# A helical minibinder against an Aeromonas DUF4435 protein

The target, a DUF4435 domain-containing protein from Aeromonas: MNSLSYSMEAQNILNLFYNTNYVVYVEGKDDIPFWENLFCKFTTLMVEIQDVGSCNELNKYIDRIISGELSSVIVACDSDFTLFEQYKSHPKIIRTFGHSIENTLISEQTITKVIQSLGRIPNKNVPKEDILNWLNHIDSSTYKLTMLEIFNYVNKCGLSILGDNCSKLTVSRTSPTLCPEKIDALLDSFNINIDSDFQTKTNHILHSKNMRLFNYLRGHFLFSATLKFITSEVRKYDGKISLSKDALFTALLLAFETSLNSSHNEFQYYRSCFEQIEPINQCA

The starting binder, 68 residues long: SEEAKQQRIREIKQAYEFAQNKVAKRFREIVSSKRSPAITRRELRKLRNRAKQFERNFPRLLREAESS

Backbone model:
């Protein structure tokens, strides 16, 4: 790799070579369509969105935006658990409402649309109450684990609590239902008592932002569970269907694009984020 | 001032070099990826169009800096 020492001023000009108001950096390629959708929905800005490949590289851009060294650059990224510690906000650093992109993509509305499309059934035949019950089941089943995840993050305990795949915690490999006994065993394995003051403080932060702890369930875990649920539901109509992760992500993204309106509970959050971005002068 | 103008010109040249290095890096990634010929041709066409965009913008930005 060439040792390239480019000035911040040179990096601030790159948008002009792209004929855009900003260059937007995201962590990975899969993030690009999600953020492009939001920029198109909430702004008239011309943007060039590029992945940087790692969280560490993205954090370097974040630091330079906060310091004021970069002014023609935006970072768009997952929140992770940063809400629960003092972090520096900045208009050009946009974070997801919940833990990650998956948390925004997955809702009763998007699950309904994906099941409707894959099952090829009328909307009235989609079991919306079963979807809501399942989401409530995931929420309640993972509540203590998510609280422990936040505790682990804030106190820098260095634990690995939830992975990306829910299968270790489901009743069976193909089931979308979380097993209470496996969840209790996992919780017990950490031998950690989270004091009531921490839980109260965490809930106050969430309530002040009109958020639920469920919004901070690890996104890849939620996505894995959603894949099992949707596959199980669609197989009721097409018994041999196989749904890949990539197909589900694409389907959820399309469903989200048509579901994001003023009745969506995250609409005002993202609108307010994007309203803070000033257009900058560009040479076309 | 003349000093500010010359500094801006240097910045434009540095940004162009950085953009050219990104094109070269992407080229190596595409040719080493072992993807199908159809995918490779599509990605190389997109990269060529990006390179042409940079080549058009460079003299334009220099002219604008000279005239400021």
């Amino acid at each position: 790799m060439n040792s390239l020492s480019y000035s911040m001023e040179a990096q601030n000009i790159l948008n002009l070579f792209y004929n855009t108001n900003y260059v937007v950096y995201v962590e990975g390629k899969d993030d690009i369509p999600f953020w492009e959708n939001l920029f198109c929905k909430f702004t008239t800005l011309m943007v060039e969105i590029q992945d940087v490949g790692s969280c560490n590289e993205l954090n370097k851009y974040i630091d330079r935006i906060i310091s004021g060294e970069l002014s023609s650059v935006i970072v768009a990224c997952d929140s992770d658990f940063t809400l629960f510690e003092q972090y520096k906000s900045h208009p050009k650093i946009i974070r997801t409402f919940g833990h990650s992109i998956e948390n925004t993509l997955i809702s009763e509305q998007t699950i309904t649309k994906v099941i409707q499309s894959l099952g090829r059934i009328p909307n009235k035949n989609v079991p919306k109450e079963d979807i809501l019950n399942w989401l409530n089941h995931i929420d309640s089943s993972t509540y203590k684990l998510t609280m422990l995840e936040i505790f682990n993050y804030v106190n820098k305990c260095g634990l690995s609590i939830l992975g990306d795949n829910c299968s270790k915690l489901t009743v069976s490999r193909t089931s979308p239902t979380l097993c209470p006994e496996k969840i209790d065993a996992l919780l017990d394995s950490f031998n950690i008592n989270i004091d009531s003051d921490f839980q109260t403080k965490t809930n106050h932060i969430l309530h002040s932002k009109n958020m639920r702890l469920f919004n901070y369930l690890r996104g890849h875990f939620l996505f894995s569970a959603t894949l099992k649920f949707i596959t199980s539901e669609v197989r009721k109509y097409d018994g041999k269907i196989s749904l890949s992760k990539d197909a589900l992500f694409t389907a959820l993204l399309l469903a989200f694009e048509t579901s994001l309106n003023s009745s969506h509970n995250e609409f005002q959050y993202y609108r307010s984020c994007f309203e803070q971005i000033e257009p900058i002068n560009q040479c076309a | 001032s003349e000093e500010a103008k010359q500094q801006r010109i240097r910045e434009i040249k540095q940004a162009y070099e950085f953009a050219q290095n990104k094109v070269a890096k992407r080229f190596r990634e595409i040719v080493s990826s072992k993807r199908s010929p159809a995918i490779t041709r599509r990605e190389l066409r997109k990269l060529r169009n990006r390179a042409k965009q940079f080549e058009r913008n460079f003299p334009r930005l220099l002219r604008e800096a000279e005239s400021s």

The site combines the target's helical residues E9 to Y18 with loop residues Y6, S7 and N19 and strand residues E48 and Q50. Binder helix 1 runs past the target's Y6, A10, I13 and F17, while helix 2 faces L16 to N19. All structures and binding effects here are computed rather than measured, and may be mistaken.

## Around the target's L14, F17 and Y18

My guess from the prediction is that F18→L, in binder helix 1, greatly weakens binding. The phenylalanine lies against the target's Y6 and L14. Leucine may fill that space less well, but the variant has no reliable pose to inspect.

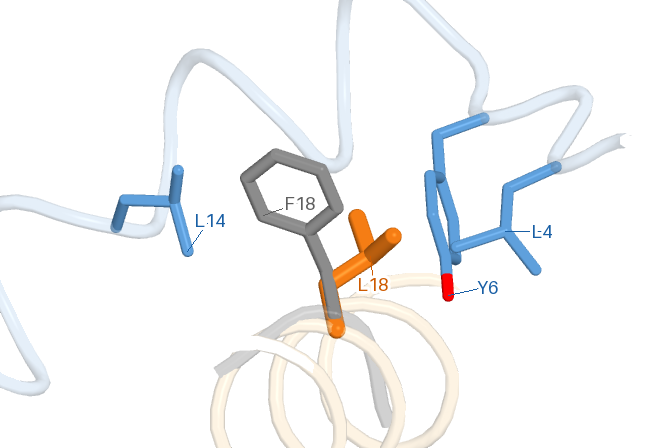
F18→L overlaid on the earlier pose near target Y6 and L14, with the old side chain gray, the new one orange and target residues blue. Here and below, any dashes link polar atoms that lie close in one sampled model; only those that persist from model to model count as bonds in the text.

For this binder, K25→R with F54→I is predicted to help binding greatly. In helix 1, R25 grazes the target's M1, where lysine had no steady partner. In helix 2, I54 keeps phenylalanine's contacts with target F17 and Y18. Binder F18 also gains target Q11, and binder K22 a hydrogen bond to target Y25, suggesting that the helices settle differently. Neither mutation can claim the credit alone, and both enter the working design.

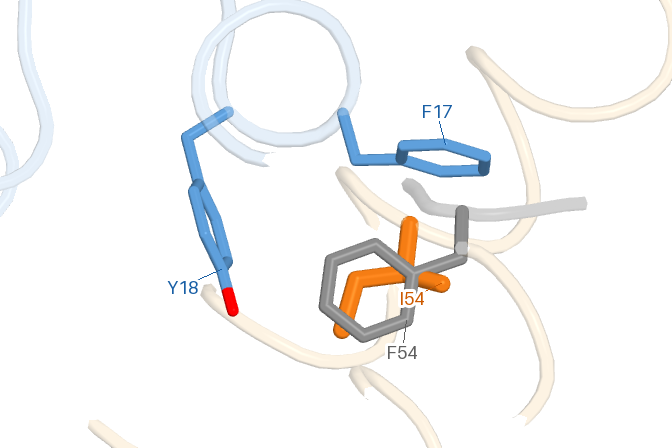
F54→I beside target F17 and Y18.

In the variant with R50→F and N57→G, both in helix 2, predicted recognition of the target is much poorer, and no dependable pose emerges. The mutations remove the arginine that forms a salt bridge with target E48 and the asparagine that hydrogen-bonds to the backbone of target F17. Glycine may also destabilize the helix.

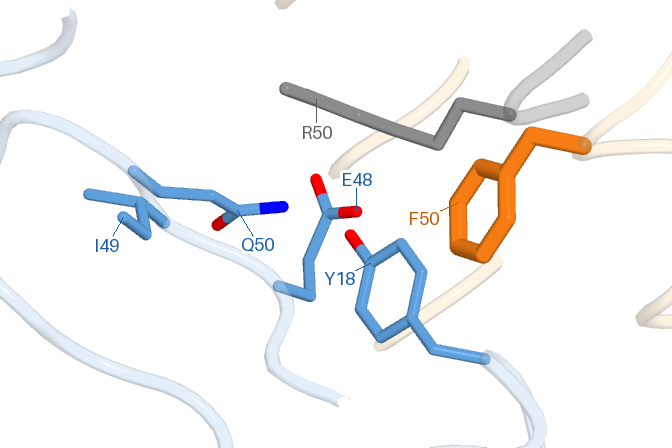
R50→F near target Y18, E48 and Q50.

I54→V leaves the binder's modelled hold looser than the working design's. Valine, one carbon shorter, still touches target Y18 but loses F17. The position seems to need enough reach for both rings.

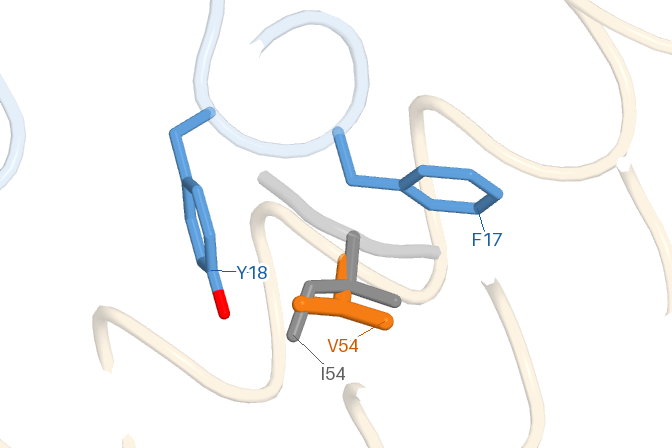
I54→V beside target F17 and Y18.

## Along the target's S7 to F17

Introduced into the binder, E11→K and Q14→V give a lower predicted affinity. In helix 1, K11 contacts target I13, ending the like-charge pairing with target E9. V14 keeps target Y6 but cannot make glutamine's hydrogen bond to S7, a loss that may outweigh any electrostatic relief.

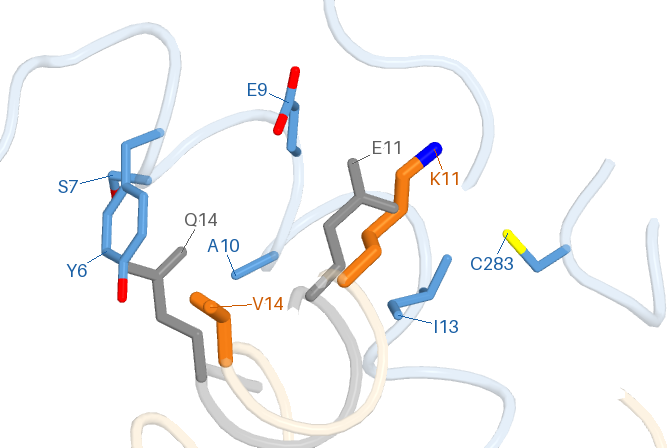
E11→K and Q14→V near target Y6, S7, E9 and I13.

I expect R8→W with A15→W to weaken binding severely. Binder R8 only brushes target I13 and L16, whereas A15 nestles against A10, I13 and F17. No reliable pose results, plausibly because tryptophan cannot fit where a methyl group sat.

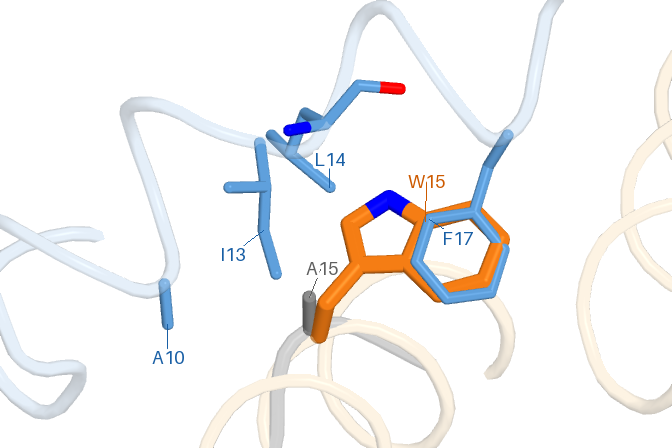
A15→W overlaid on the earlier pose, among target A10, I13, L14 and F17.

For this binder, F58→A with L61→E is predicted to hinder binding badly. Both helix 2 residues cover target F17, and L61 also covers L16. Shrinking one and charging the other probably dismantles a hydrophobic seal, although the variant's placement is too uncertain to confirm it.

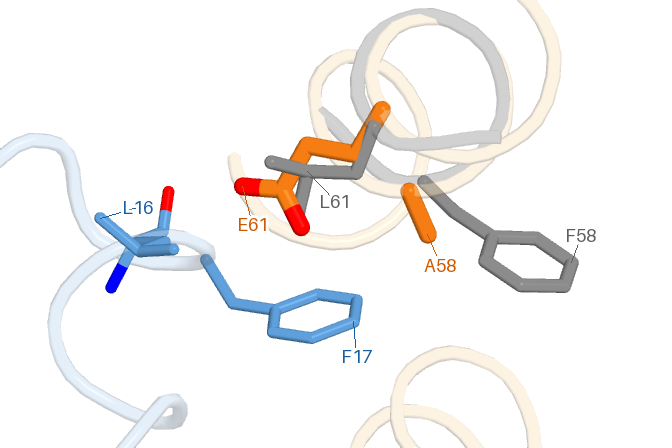
F58→A and L61→E overlaid on the earlier pose, beside target L16 and F17.

In the F18→L variant, now built with R25 and I54, predicted recognition is better. Phenylalanine contacts target S3, Y6, Q11 and L14; leucine contacts A10, Q11 and L14, and binder K22 now reaches L14 too. L18 joins the working design. The same mutation fared far worse in the starting binder, so its value apparently depends on how the rest of the binder sits.

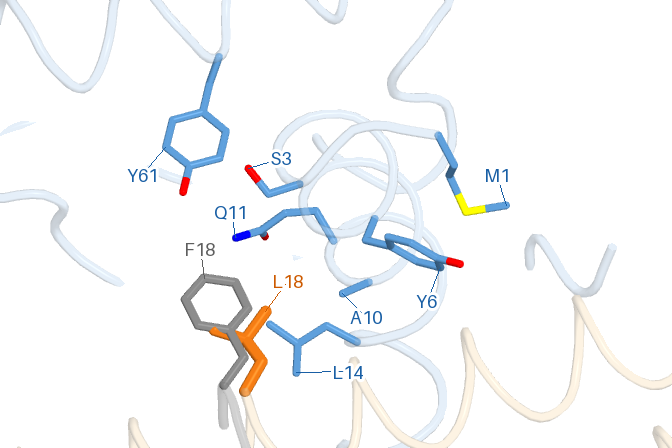
F18→L among target S3, Y6, A10, Q11 and L14.

## The target's L14 to N19

A19→I with N57→S leaves the modelled hold much looser, with no trustworthy pose. Binder A19 only skims target L14, while binder N57 hydrogen-bonds to target N19 and the F17 backbone. Serine may be too short for those bonds, or isoleucine may crowd the interface.

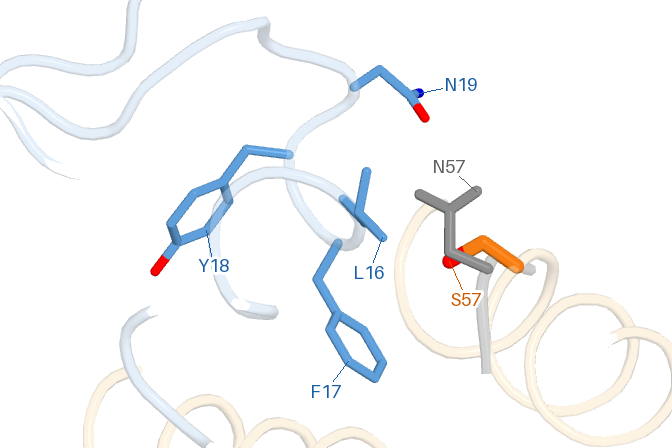
N57→S overlaid on the earlier pose, near target F17 and N19.

Introduced together, A19→E and R50→V sharply reduce the computed affinity. Binder E19 gains packing against target L14 and Y18 and a hydrogen bond to Y18. However, V50 loses the salt bridge to target E48 and only grazes Y18. Binder K22, I54 and N57 also lose contacts, so the local gain may come at the expense of the overall fit.

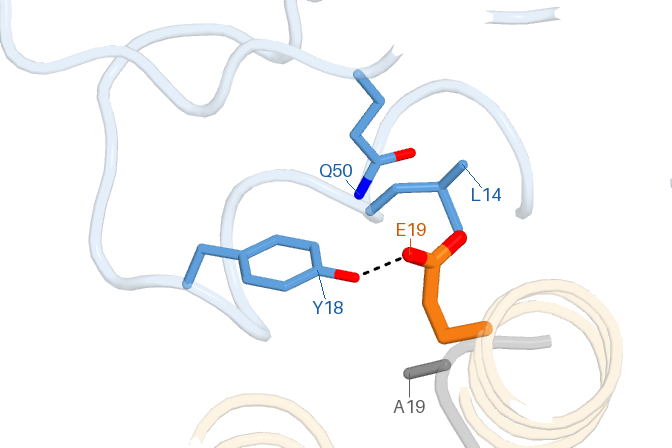
A19→E near target L14, Y18 and Q50.

## Around the target's Y6 and S7

My guess from the modelling is that Q14→M with Y16→D greatly weakens binding. Binder positions 14 and 16 keep their respective partners, target Y6 and F17, so the contacts alone do not explain this. One possibility is that a carboxylate suits the F17 ring much less than tyrosine does.

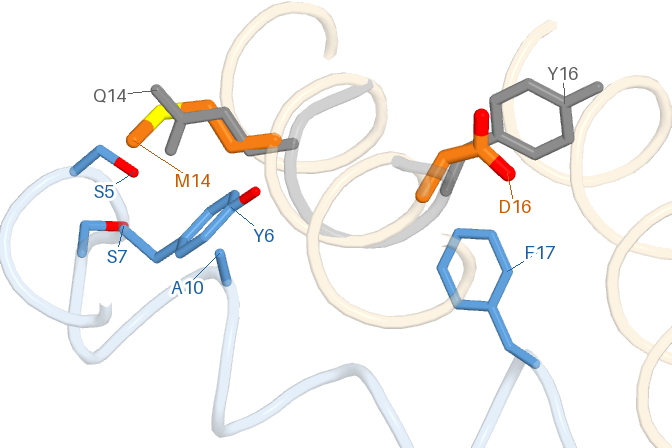
Q14→M and Y16→D near target Y6 and F17.

For this binder, Q14→E with E17→D is predicted to help binding. In the working design, Q14 contacts only target Y6. E14 adds S7 and A10, hydrogen-bonding to both the side chain and backbone of S7. Binder D17 packs and hydrogen-bonds with Y6, where glutamate had no steady contact. Carboxylates accept hydrogen bonds well, which may suit this hydroxyl-rich loop. Both mutations are carried forward.

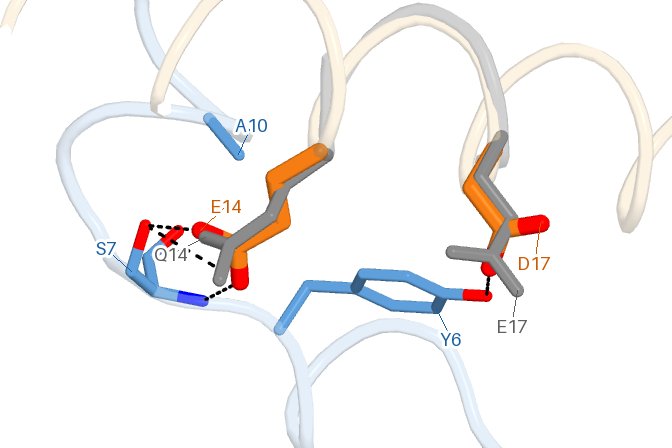
Q14→E and E17→D beside target Y6, S7 and A10.

## The polar edges

In the variant with E29→Q and R50→F, predicted recognition is essentially intact. Binder position 29 loses its salt bridge to target K29, and position 50 its bridge to target E48, though F50 packs against Y18 and E48. Binder R26 also moves away from the like-charged K29. Neither bridge looks essential, which casts suspicion on N57→G in the earlier R50→F variant, albeit on a different background. The working design stays unchanged.

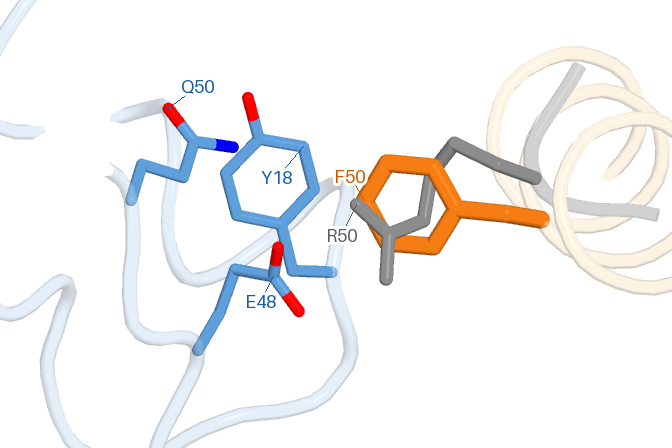
R50→F beside target Y18, E48 and Q50.

R26→H with R60→Q leaves the modelled hold about as it was. Binder R26 sits near the positive target K29, and binder R60 brushes target L16 and N19. Neither replacement makes a steady contact, suggesting that both positions are peripheral. Neither is kept.

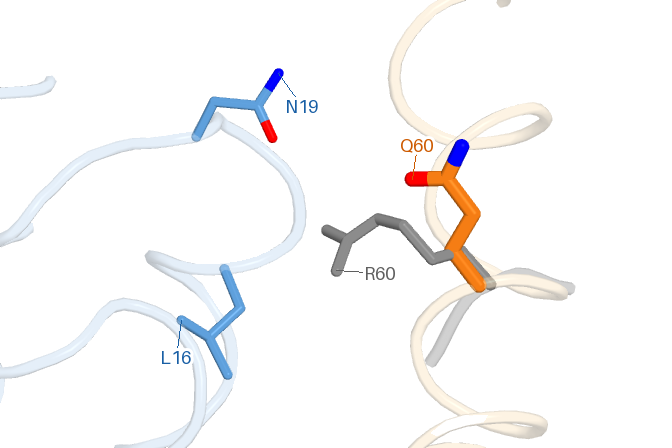
R60→Q near target L16 and N19.

Introduced into the binder, R8→M and Q53→E give a far lower predicted affinity. M8 loses arginine's packing against target I13. E53 keeps a hydrogen bond to target N19 but loses Y18, including the bond to its backbone, and binder N57 lets go of N19. Unlike glutamine, charged glutamate cannot donate a hydrogen bond, which may explain part of the damage.

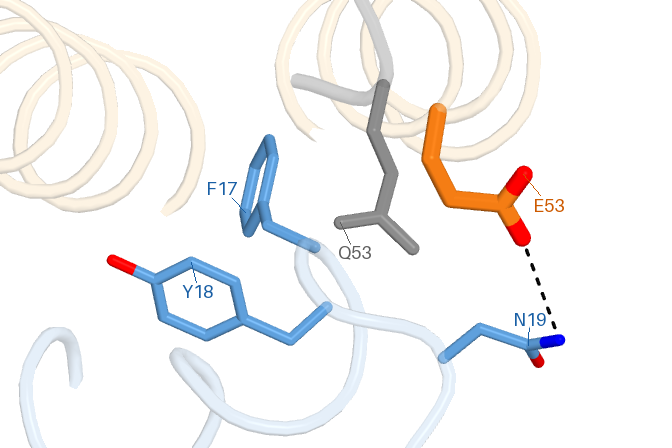
Q53→E near target F17, Y18 and N19.

I expect E14→A with E29→R to weaken binding. Binder A14 loses the hydrogen bonds to target S7 and only skims Y6 and A10, although binder E11 picks up a bond to S7. Binder R29 forms a salt bridge with target D51 instead of K29, and binder K22 loses target Y25. Since position 29 tolerated glutamine, losing E14 is the likelier cause.

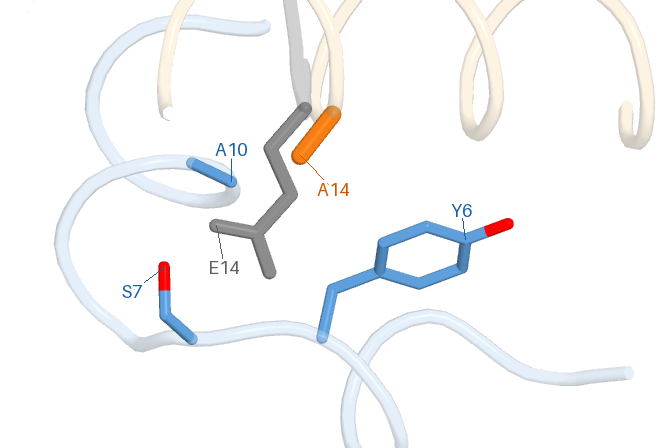
E14→A beside target Y6, S7 and A10.

## The whole interface

The best design carries Q14→E, E17→D, F18→L, K25→R and F54→I: SEEAKQQRIREIKEAYDLAQNKVARRFREIVSSKRSPAITRRELRKLRNRAKQIERNFPRLLREAESS

It is predicted to bind far better than the starting binder, with a confidently modelled interface.

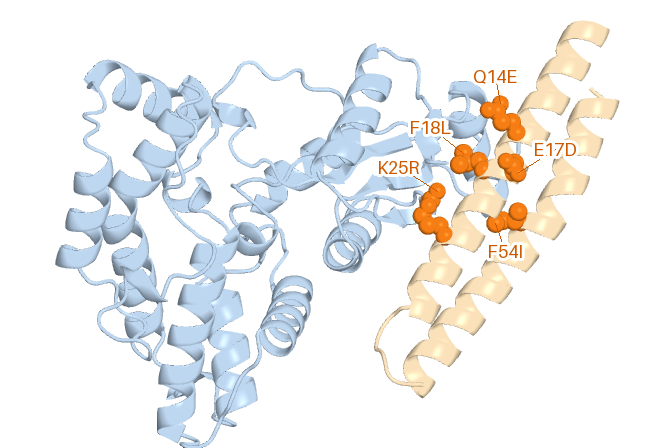
The final complex, with the target pale blue, the binder pale orange and side chains that differ from the start as orange spheres.

The predictions favor a hydrophobic collar around target F17, built from a small A15, aromatic Y16 and F58, and aliphatic I54 and L61. At binder position 54, isoleucine does better than the shorter valine. Leucine suits position 18, against target L14, but only as tested with R25 and I54 present.

Around this core, the predictions favor well-placed hydrogen bonds: acidic E14 and D17 for the target's Y6 and S7, and the amides of Q53 and N57 for its N19 and the backbone of F17 and Y18. The outer salt bridges seem more dispensable.

The changes to avoid, judged mostly from paired mutations, are bulk at binder positions 15 and 19, negative charge at 16, 19, 53 and 61, and shortened side chains at 14, 50, 54, 57 and 58.